# Side-Chain Replacements in a Minibinder Against 3-Hydroxybutyryl-CoA Dehydratase

The target is 3-hydroxybutyryl-CoA dehydratase, in the form of this chain: MERAYLYLSEFNLGDTYTTLSKTVTETDVALFAGISGDMNPIHTDQVYAESLPFGMRIAHGLLGASIATGLWGRMGLVDGSTIAALNTAWKFIGAIKIGDTIHCEVTVAGISRSSSKPDRGIITLEYKILNQNGDLCQTGEMSSMMWWEEPANNA

The binder is a minibinder that begins as this sequence, the first baseline: MKSTLTAEDLNSPVRFKHKGEVREAILKAIGRDSSGRLKAVTFLLRDGRQVTYRSSKIEIELLN

Predicted structure:
């Protein structure tokens, strides 16, 4: 039986992953507001949000980004091979409303092996967050340092 | 076996064959190479473990 996670050398450019779905709940948004301190009424005040273009409370853009990386992570493909996050950038295209169900399309956009420390390298993943209607909500990019390959035993 | 698995098929019960063994599981995730061929499939097994198989040899049947 093979291990559940992959080392960086086992990914290829253009590999694309479709994640599980998650419904974004009022509880998710309230918890993120509490943890982040972002209490903007567009996320927290239903009566206020009803007067705005979306007509209801929406998720924080950064909550959407956080959920996307979590959905990727729940696939288990990098549980044993991730060293650290390096950078991320996101575009917020459409709102995620409370009650929306989202999933991600995740594409391997970059792979590089460290020349100075060849046991590791950098993966760049591109994210598309899509709702239940197929609408694009967010796009993003995250670069992470990963172990290149399984360490040799008894070498 | 359905070679065009999509996001709509996730969380569906499936039967899959790997190395001669037929098992039932819940389809959790799919990965494809740039030509659209399956490269990885993640299953939730009956014992609660998630496993990812990194082979195009996996035969998968959606259970209705």
């Amino acid at each position: 039986m093979e291990r559940a996670y992959l080392y960086l050398s086992e990914f290829n450019l253009g590999d694309t992953y479709t994640t599980l779905s998650k419904t974004v709940t009022e509880t998710d948004v309230a918890l993120f507001a509490g943890i982040s301190g972002d209490m903007n009424p567009i996320h927290t005040d239903q009566v206020y949000a009803e007067s705005l273009p979306f007509g209801m409370r929406i998720a924080h853009g950064l909550l959407g980004a956080s959920i996307a990386t979590g959905l990727w992570g729940r696939m288990g493909l990098v549980d044993g091979s991730t060293i650290a996050a390096l950078n991320t950038a996101w575009k917020f295209i459409g709102a995620i409303k409370i009650g929306d169900t989202i999933h991600c399309e995740v594409t391997v956009a970059g792979i590089s092996r460290s020349s100075s420390k060849p046991d590791r390298g950098i993966i760049t993943l591109e994210y598309k967050i899509l709702n239940q209607n197929g609408d694009l909500c967010q796009t993003g990019e995250m670069s992470s340092m990963m172990w290149w390959e399984e360490p040799a035993n008894n070498a | 076996m359905k070679s065009t698995l999509t996001a709509e098929d996730l969380n569906s019960p499936v039967r899959f064959k790997h190395k001669g063994e037929v098992r039932e599981a819940i389809l959790k995730a799919i990965g494809r190479d740039s030509s659209g061929r399956l490269k990885a499939v993640t299953f939730l097994l009956r014992d609660g473990r998630q496993v990812t198989y990194r082979s195009s040899k996996i035969e998968i049947e959606l259970l209705n």

Every structure and every change in binding described here comes from computation, and none has been checked by experiment.

## 1. I30A + G31A

This mutant carries neighboring replacements in the binder's second strand, Ile30 to alanine and Gly31 to alanine. In the predictions, I30A + G31A probably impairs binding, and by a wide margin. In the baseline, Ile30 forms a backbone-to-backbone hydrogen bond with the target's Thr18 and rests its side chain against the same residue. Gly31 comes only marginally close to the target's Thr16 and Tyr17. The mutant's pose is too uncertain for its new contacts to be read. Alanine is much smaller than isoleucine, so lost side-chain bulk at position 30 may contribute, but the added methyl group at position 31 could matter as well. The pair cannot be separated, and the baseline is unchanged.

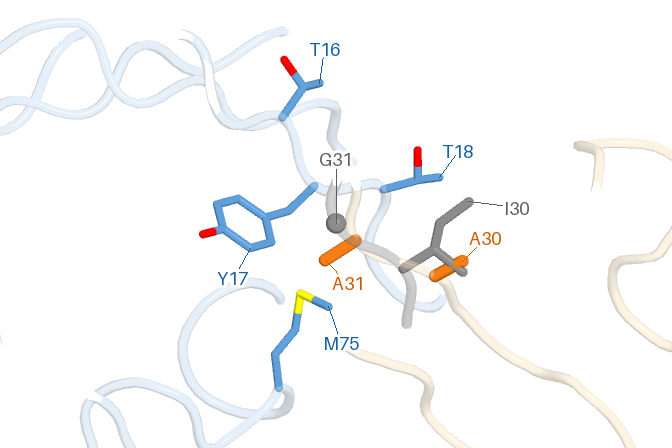
Close-up of I30A + G31A, with the old side chains in gray, the new ones in orange and the target's Thr16, Tyr17, Thr18 and Met75 in blue. Throughout, dashed lines are the polar contacts of just the one model drawn; the description keeps to bonds found in a majority of the models.

## 2. R32H + A40G

Here the replacements fall on two strands of the binder: Arg32 in strand 2 becomes histidine, and Ala40 in strand 3 becomes glycine. Versus the baseline, the R32H + A40G mutant is probably the weaker binder. Arg32 starts with a backbone-to-backbone hydrogen bond to the target's Thr16, while Ala40 has only slight contact with the target's Tyr17. No dependable placement is available for either new residue, so the contacts do not explain the result. Glycine is more flexible than alanine, which may loosen the strand, but the histidine could equally be responsible. The next mutant is built on the same baseline.

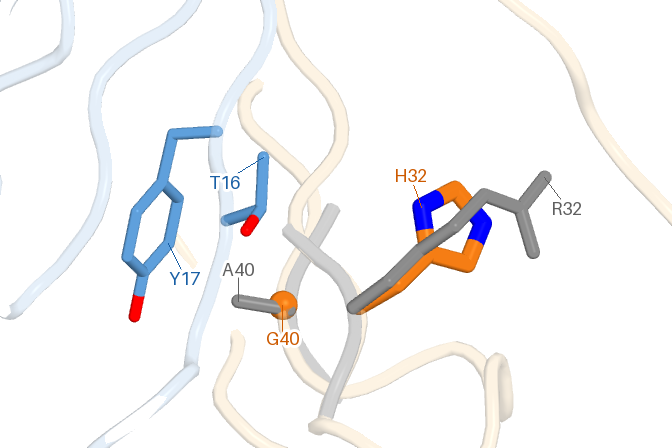
Close-up of R32H + A40G, with the target's Thr16 and Tyr17.

## 3. A29L

This mutant has a single replacement in strand 2, Ala29 to leucine. The binding verdict for A29L in the binder is a predicted worsening. Ala29 lies against the target's Met75, a nonpolar neighbor, so a larger nonpolar side chain might seem a natural choice. The new leucine, however, has no reliably modelled position. Since leucine and alanine are both nonpolar, the likelier problem is size: there may be too little room here for the extra bulk. Alanine stays in the baseline.

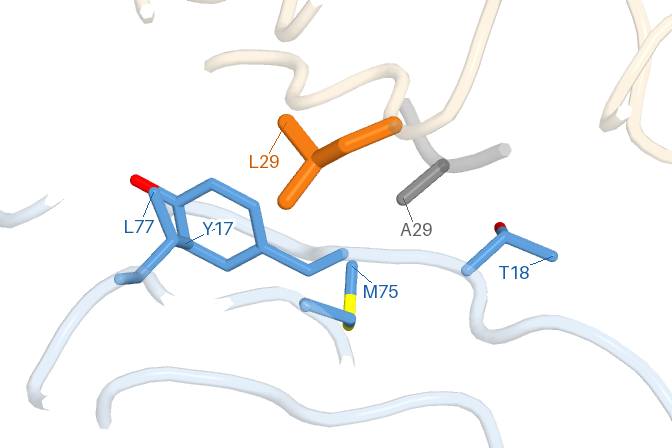
Close-up of A29L, with the target's Tyr17, Thr18, Met75 and Leu77.

## 4. A7Q

Ala7, in a loop near the start of the binder, is replaced by glutamine. For the A7Q mutant, the interface with the target is predicted to bind no differently. Ala7 sits against the target's His103. Gln7 keeps that contact, reaches the target's Thr18 as well, and adds a hydrogen bond to the target's Ser21. On contacts alone one would expect some gain, so they do not account for the flat result. The lesson is a general one: a longer polar side chain can find new partners without any predicted benefit to the complex. The replacement is not carried forward.

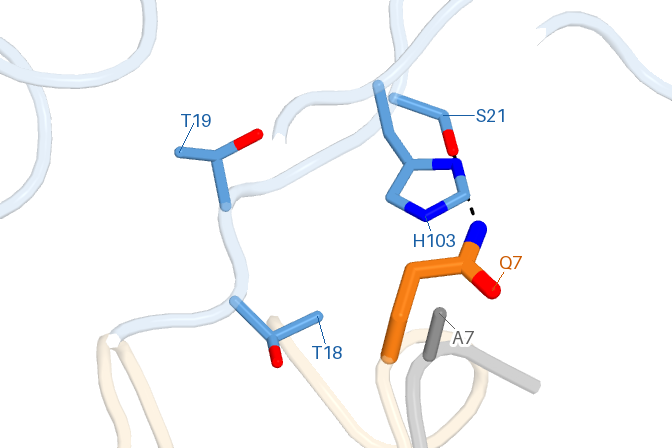
Close-up of A7Q, with the target's Thr18, Thr19, Ser21 and His103.

## 5. I30V

Position 30 in strand 2 returns, this time alone, with isoleucine replaced by valine. The I30V replacement is predicted to improve binding. The backbone-to-backbone hydrogen bond with the target's Thr18 survives, although the side chain no longer presses on that residue. Elsewhere, the binder's Thr52 comes to rest against the target's Met75. Valine is slightly smaller than isoleucine but still nonpolar, and that modest trim may let the surroundings settle more comfortably. The mutant becomes the new baseline, with Val30 in place.

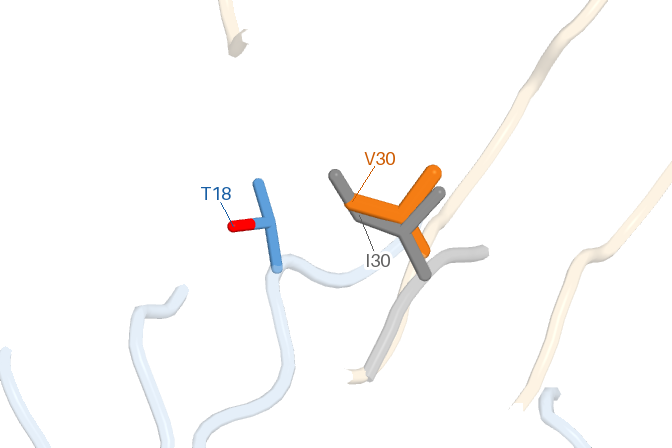
Close-up of I30V, with the target's Thr18.

## 6. R54A

In strand 4, Arg54 is replaced by alanine. Versus the baseline, the R54A mutant is probably the weaker binder, and by a large amount. Arg54 does several jobs: it forms a salt bridge with the target's Glu10, its side chain hydrogen-bonds to the backbone of the target's Arg3, and it lies against Arg3 and Leu6. It also pays a price, because its positive charge sits near that of Arg3. The mutant has no trustworthy pose, but alanine is uncharged and short, so it cannot replace the salt bridge. That loss probably outweighs any relief from the repulsion. Arg54 is kept.

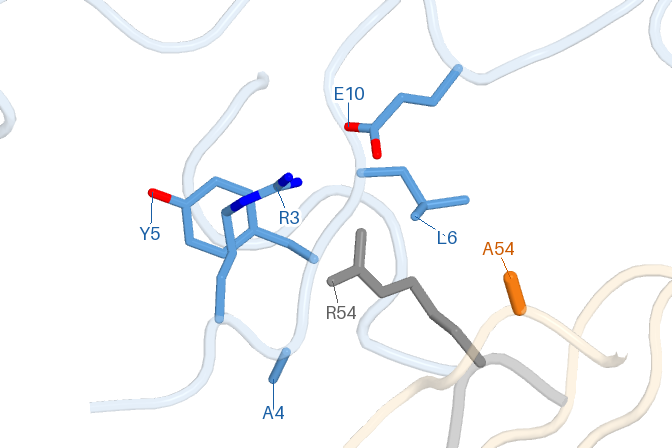
Close-up of R54A, with the target's Arg3, Ala4, Tyr5, Leu6 and Glu10.

## 7. K28W + R32Y

Two strand 2 residues receive aromatic side chains: Lys28 becomes tryptophan and Arg32 becomes tyrosine. The binding verdict for K28W + R32Y in the binder is again a predicted worsening. Lys28 lies against the target's Leu20, and Trp28 does the same. Arg32 shares a backbone-to-backbone hydrogen bond with the target's Thr16, and Tyr32 retains it. The listed contacts are therefore unchanged and do not explain the decline. Both replacements remove a positive charge and add a bulky ring, and either change may be unwelcome, at one position or at both. The baseline remains the I30V mutant.

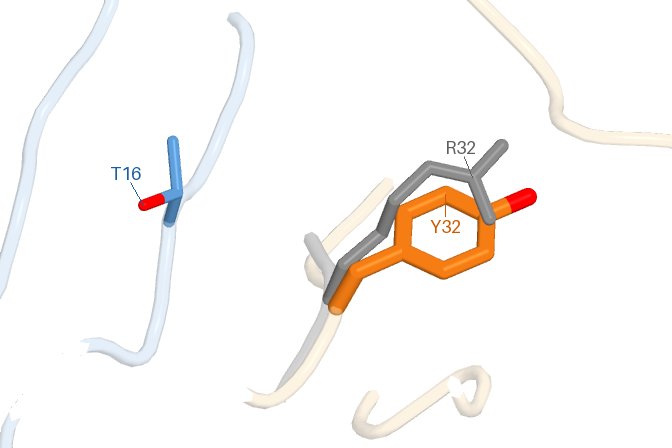
Close-up of R32Y, from the K28W + R32Y mutant, with the target's Thr16.

## 8. R54Y

Arg54 is tested again, now with tyrosine, which is large and polar but uncharged. For the R54Y mutant, the interface with the target is predicted to bind worse. Tyr54 still lies against the target's Leu6, but the salt bridge with Glu10 and the side-chain hydrogen bond to the backbone of Arg3 are gone. Nearby, the binder's Ala40 loses its contact with the target's Leu77, and Thr52 loses its contact with Met75. An aromatic ring can fill space, but it cannot supply the positive charge that Glu10 appears to favor. Arginine stays.

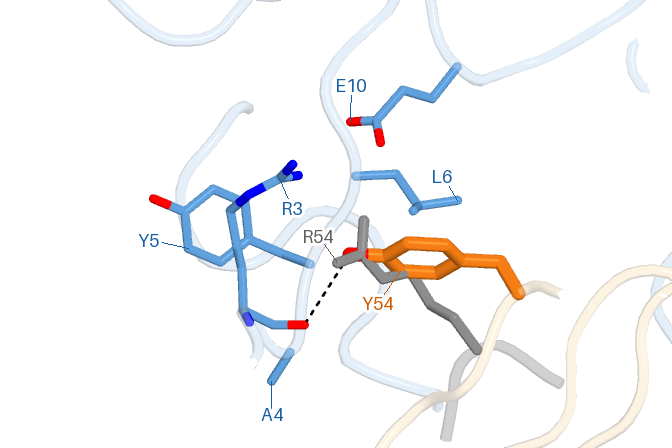
Close-up of R54Y, with the target's Arg3, Ala4, Tyr5, Leu6 and Glu10.

## 9. V30P

The valine now at position 30, in strand 2, is replaced by proline. In the predictions, V30P probably impairs binding, and severely. In the baseline, Val30 has a backbone-to-backbone hydrogen bond with the target's Thr18. The mutant's pose is not reliable enough to show what becomes of it. Proline's ring restricts the backbone, and the residue lacks the backbone N–H that others have, so it is generally a poor fit within a strand. Disruption of the strand is a reasonable inference here. Val30 is retained.

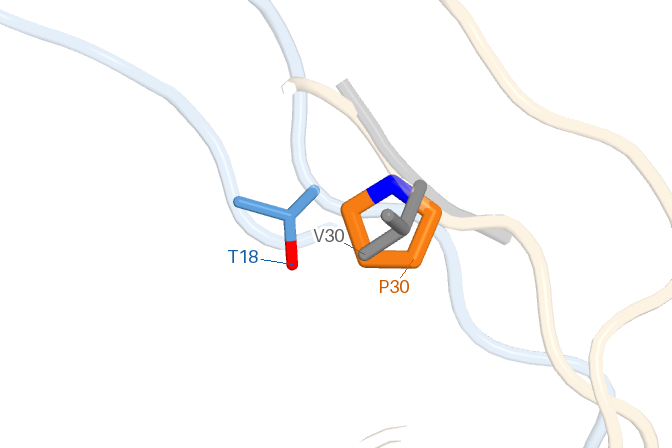
Close-up of V30P, with the target's Thr18.

## 10. S34D + A40L

This mutant combines a loop replacement, Ser34 to aspartate, with one in strand 3, Ala40 to leucine. Versus the baseline, the S34D + A40L mutant is probably the weaker binder, again by a large margin. Ser34 rests against the target's Gly14, and Ala40 against the target's Leu77. Neither new side chain can be placed with confidence. Aspartate brings a negative charge close to a stretch of target that includes Asp15, and leucine brings added bulk. Either could be harmful, and this mutant cannot say which is. Both original residues stay in the baseline.

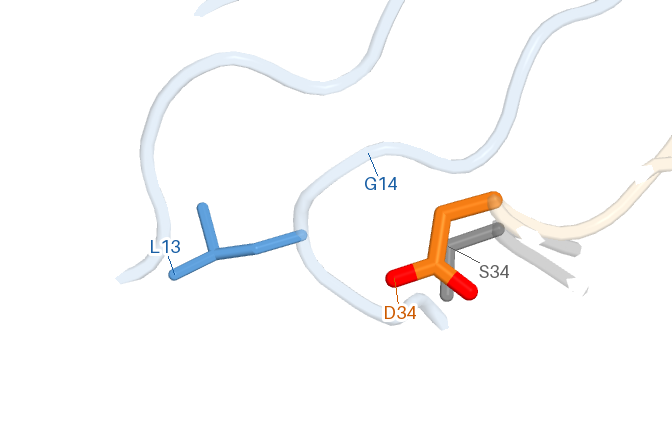
Close-up of S34D, from the S34D + A40L mutant, with the target's Leu13 and Gly14.

## 11. S34V

Ser34 is now replaced alone, by valine. The binding verdict for S34V in the binder is a predicted worsening. Serine and valine both lie against the target's Gly14, so the contacts offer no explanation. Valine is larger than serine and lacks its hydroxyl group. Since the larger aspartate also appeared in a losing mutant, a preference for a small side chain is a plausible reading, though not a proven one. Serine remains.

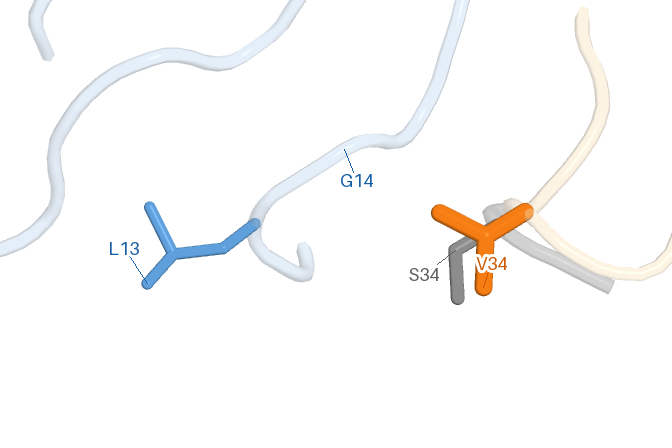
Close-up of S34V, with the target's Leu13 and Gly14.

## 12. T42V

In strand 3, Thr42 is replaced by valine, a side chain of similar size without the hydroxyl group. For the T42V mutant, the interface with the target is predicted to bind better. Thr42 makes only glancing contact with the target's Leu20 and Met75. Val42 settles firmly against Met75, and the binder's Ala29 gains contact with Leu20. The likely reason is polarity: a nonpolar side chain suits nonpolar neighbors better than one carrying a hydroxyl. The baseline now contains Val30 and Val42.

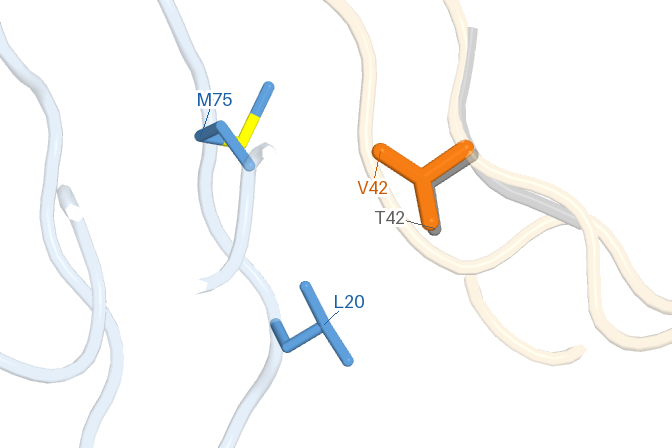
Close-up of T42V, with the target's Leu20 and Met75.

## 13. A29E + V30A

Two adjacent strand 2 residues change together: Ala29 becomes glutamate and Val30 becomes alanine. In the predictions, A29E + V30A probably impairs binding, and heavily. Ala29 now lies against the target's Thr19, Leu20 and Met75, while Val30 holds its backbone-to-backbone hydrogen bond with Thr18. The mutant gives no clear pose to compare. A charged glutamate is poorly matched to Leu20 and Met75, which may be a large part of the problem, but the smaller alanine at position 30 may also contribute. Neither replacement is adopted.

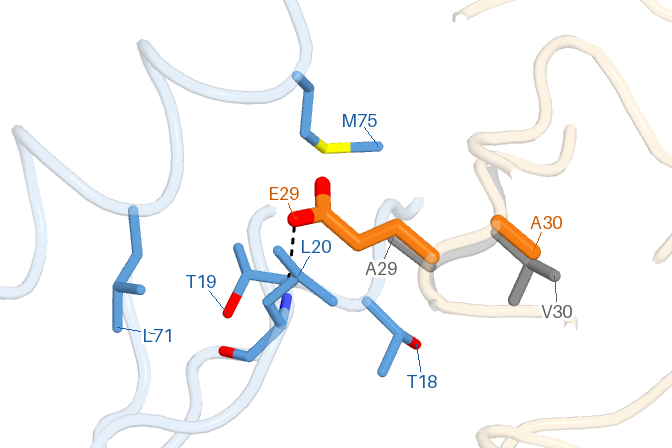
Close-up of A29E + V30A, with the target's Thr18, Thr19, Leu20, Leu71 and Met75.

## 14. Q50L

Gln50, in strand 4, is replaced by leucine. Versus the baseline, the Q50L mutant is probably the stronger binder. The change gives up a hydrogen bond from the Gln50 side chain to the backbone of the target's Arg74. In exchange, Leu50 lies against the target's Leu20. Other parts of the binder shift too: Ala7 touches Thr18, His18 hydrogen-bonds to Glu2 and Lys57 rests on Glu2, while Ala29 loses its contact with Leu20. Pairing one nonpolar side chain with another may be worth more here than the lost hydrogen bond. Leu50 joins the baseline.

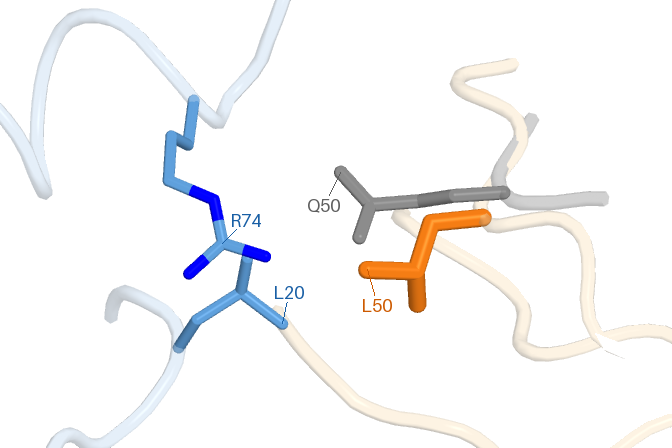
Close-up of Q50L, with the target's Leu20 and Arg74.

## 15. R54F

Arg54 is replaced once more, by phenylalanine, an aromatic residue with no polar group on its side chain. The binding verdict for R54F in the binder is a predicted worsening. Phe54 lies against the target's Ala4, Tyr5 and Leu6, so it is far from idle. Yet the salt bridge with Glu10 and the side-chain hydrogen bond to the backbone of Arg3 both disappear. The binder's Ala7, Ala40 and Thr52 also lose contacts, with Thr18, Leu77 and Ala4 respectively. As with tyrosine, added ring contacts seem not to compensate for the missing charge. Arg54 holds its place.

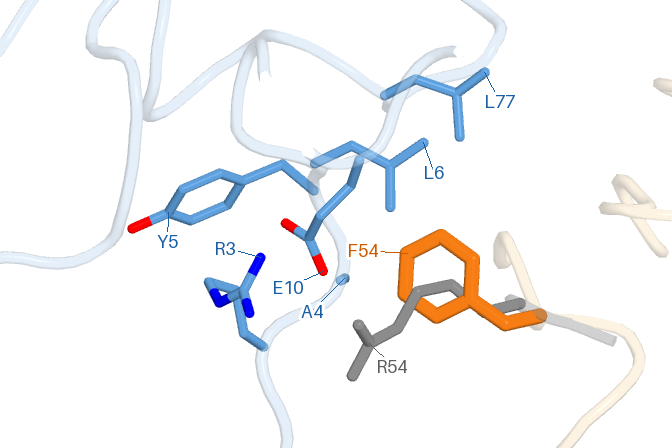
Close-up of R54F, with the target's Arg3, Ala4, Tyr5, Leu6, Glu10 and Leu77.

## 16. L10I + R32V

This mutant pairs a loop replacement, Leu10 to isoleucine, with one in strand 2, Arg32 to valine. For the L10I + R32V mutant, the interface with the target is predicted to bind better. Ile10 keeps Leu10's contact with the target's Thr18, and Val32 keeps Arg32's backbone-to-backbone hydrogen bond with Thr16. Around them, Ala29 regains Leu20 while Leu50 loses it. These exchanges do not clearly explain the gain. Valine and isoleucine are both branched next to the backbone, a shape that generally suits strands, which may help at position 32. Credit cannot be divided between the two, and both enter the baseline.

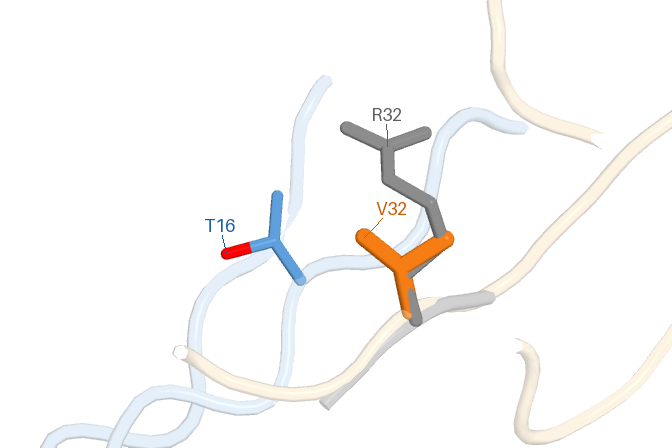
Close-up of R32V, from the L10I + R32V mutant, with the target's Thr16.

## 17. A40R

Ala40, in strand 3, is replaced by arginine. In the predictions, A40R probably impairs binding, and by a wide margin. Ala40 lies against the target's Leu77. Arg40 touches Leu77, Leu6 and Tyr17, and Leu50 regains Leu20. The costs appear elsewhere: His18 loses its hydrogen bond to Glu2, Ala29 its contact with Leu20, and Lys39 its side-chain hydrogen bond to the backbone of Glu10. A long, charged side chain may be too large for this spot, displacing neighbors that were well placed. Alanine is kept.

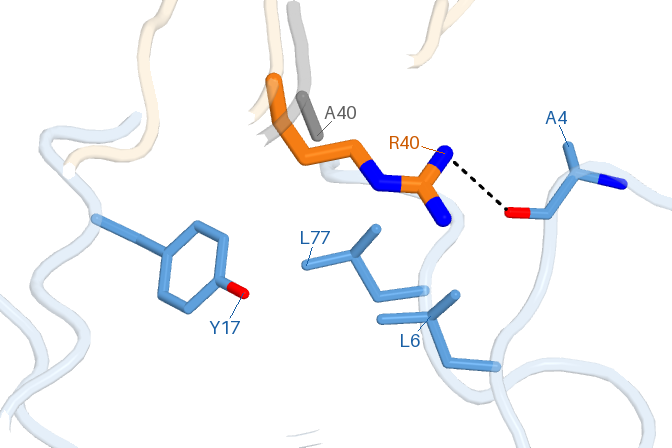
Close-up of A40R, with the target's Ala4, Leu6, Tyr17 and Leu77.

## The final design

The best design is the L10I + R32V mutant, which also carries I30V, T42V and Q50L. It is predicted to bind far better than the starting design. Its sequence is: MKSTLTAEDINSPVRFKHKGEVREAILKAVGVDSSGRLKAVVFLLRDGRLVTYRSSKIEIELLN

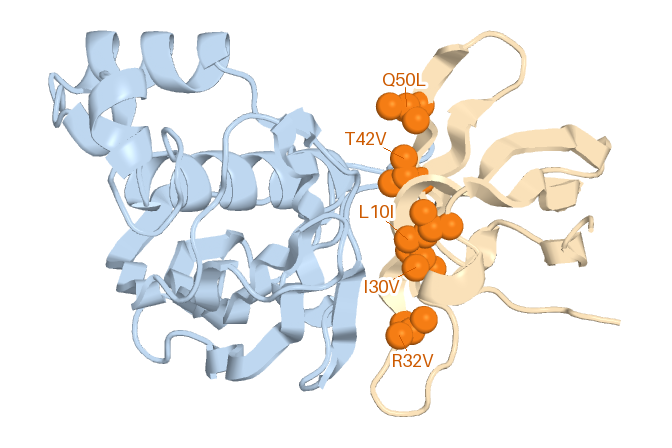
The whole final complex, with the target in pale blue, the binder in pale orange and the side chains that differ from the start shown as orange spheres.

## What this target wants from a binder

The predictions favor a binder whose second strand pairs with the target's Thr16 and Thr18 through backbone hydrogen bonds. Position 30 favors valine over isoleucine, and proline is best avoided; alanine appeared there only in losing pairs. Valine at position 32 is part of a successful pair, so its own share is uncertain.

Around the target's Leu20 and Met75, the predictions favor nonpolar side chains of the right size: valine at position 42, leucine at position 50 and small alanine at position 29. Leucine is too much at position 29, and glutamate failed there in combination.

Position 54 calls for arginine, facing Glu10. Alanine, tyrosine and phenylalanine all fall short, so neither small size nor aromatic bulk replaces the positive charge. Lys39 appears to play a similar part with Asp15, though no replacement tests it.

Small residues are favored at positions 34 and 40. Valine is unfavorable at position 34 and arginine strongly so at position 40, while aspartate and leucine failed there as a pair. Above all, more contacts do not guarantee better predicted binding: a new side chain must also leave its neighbors in place.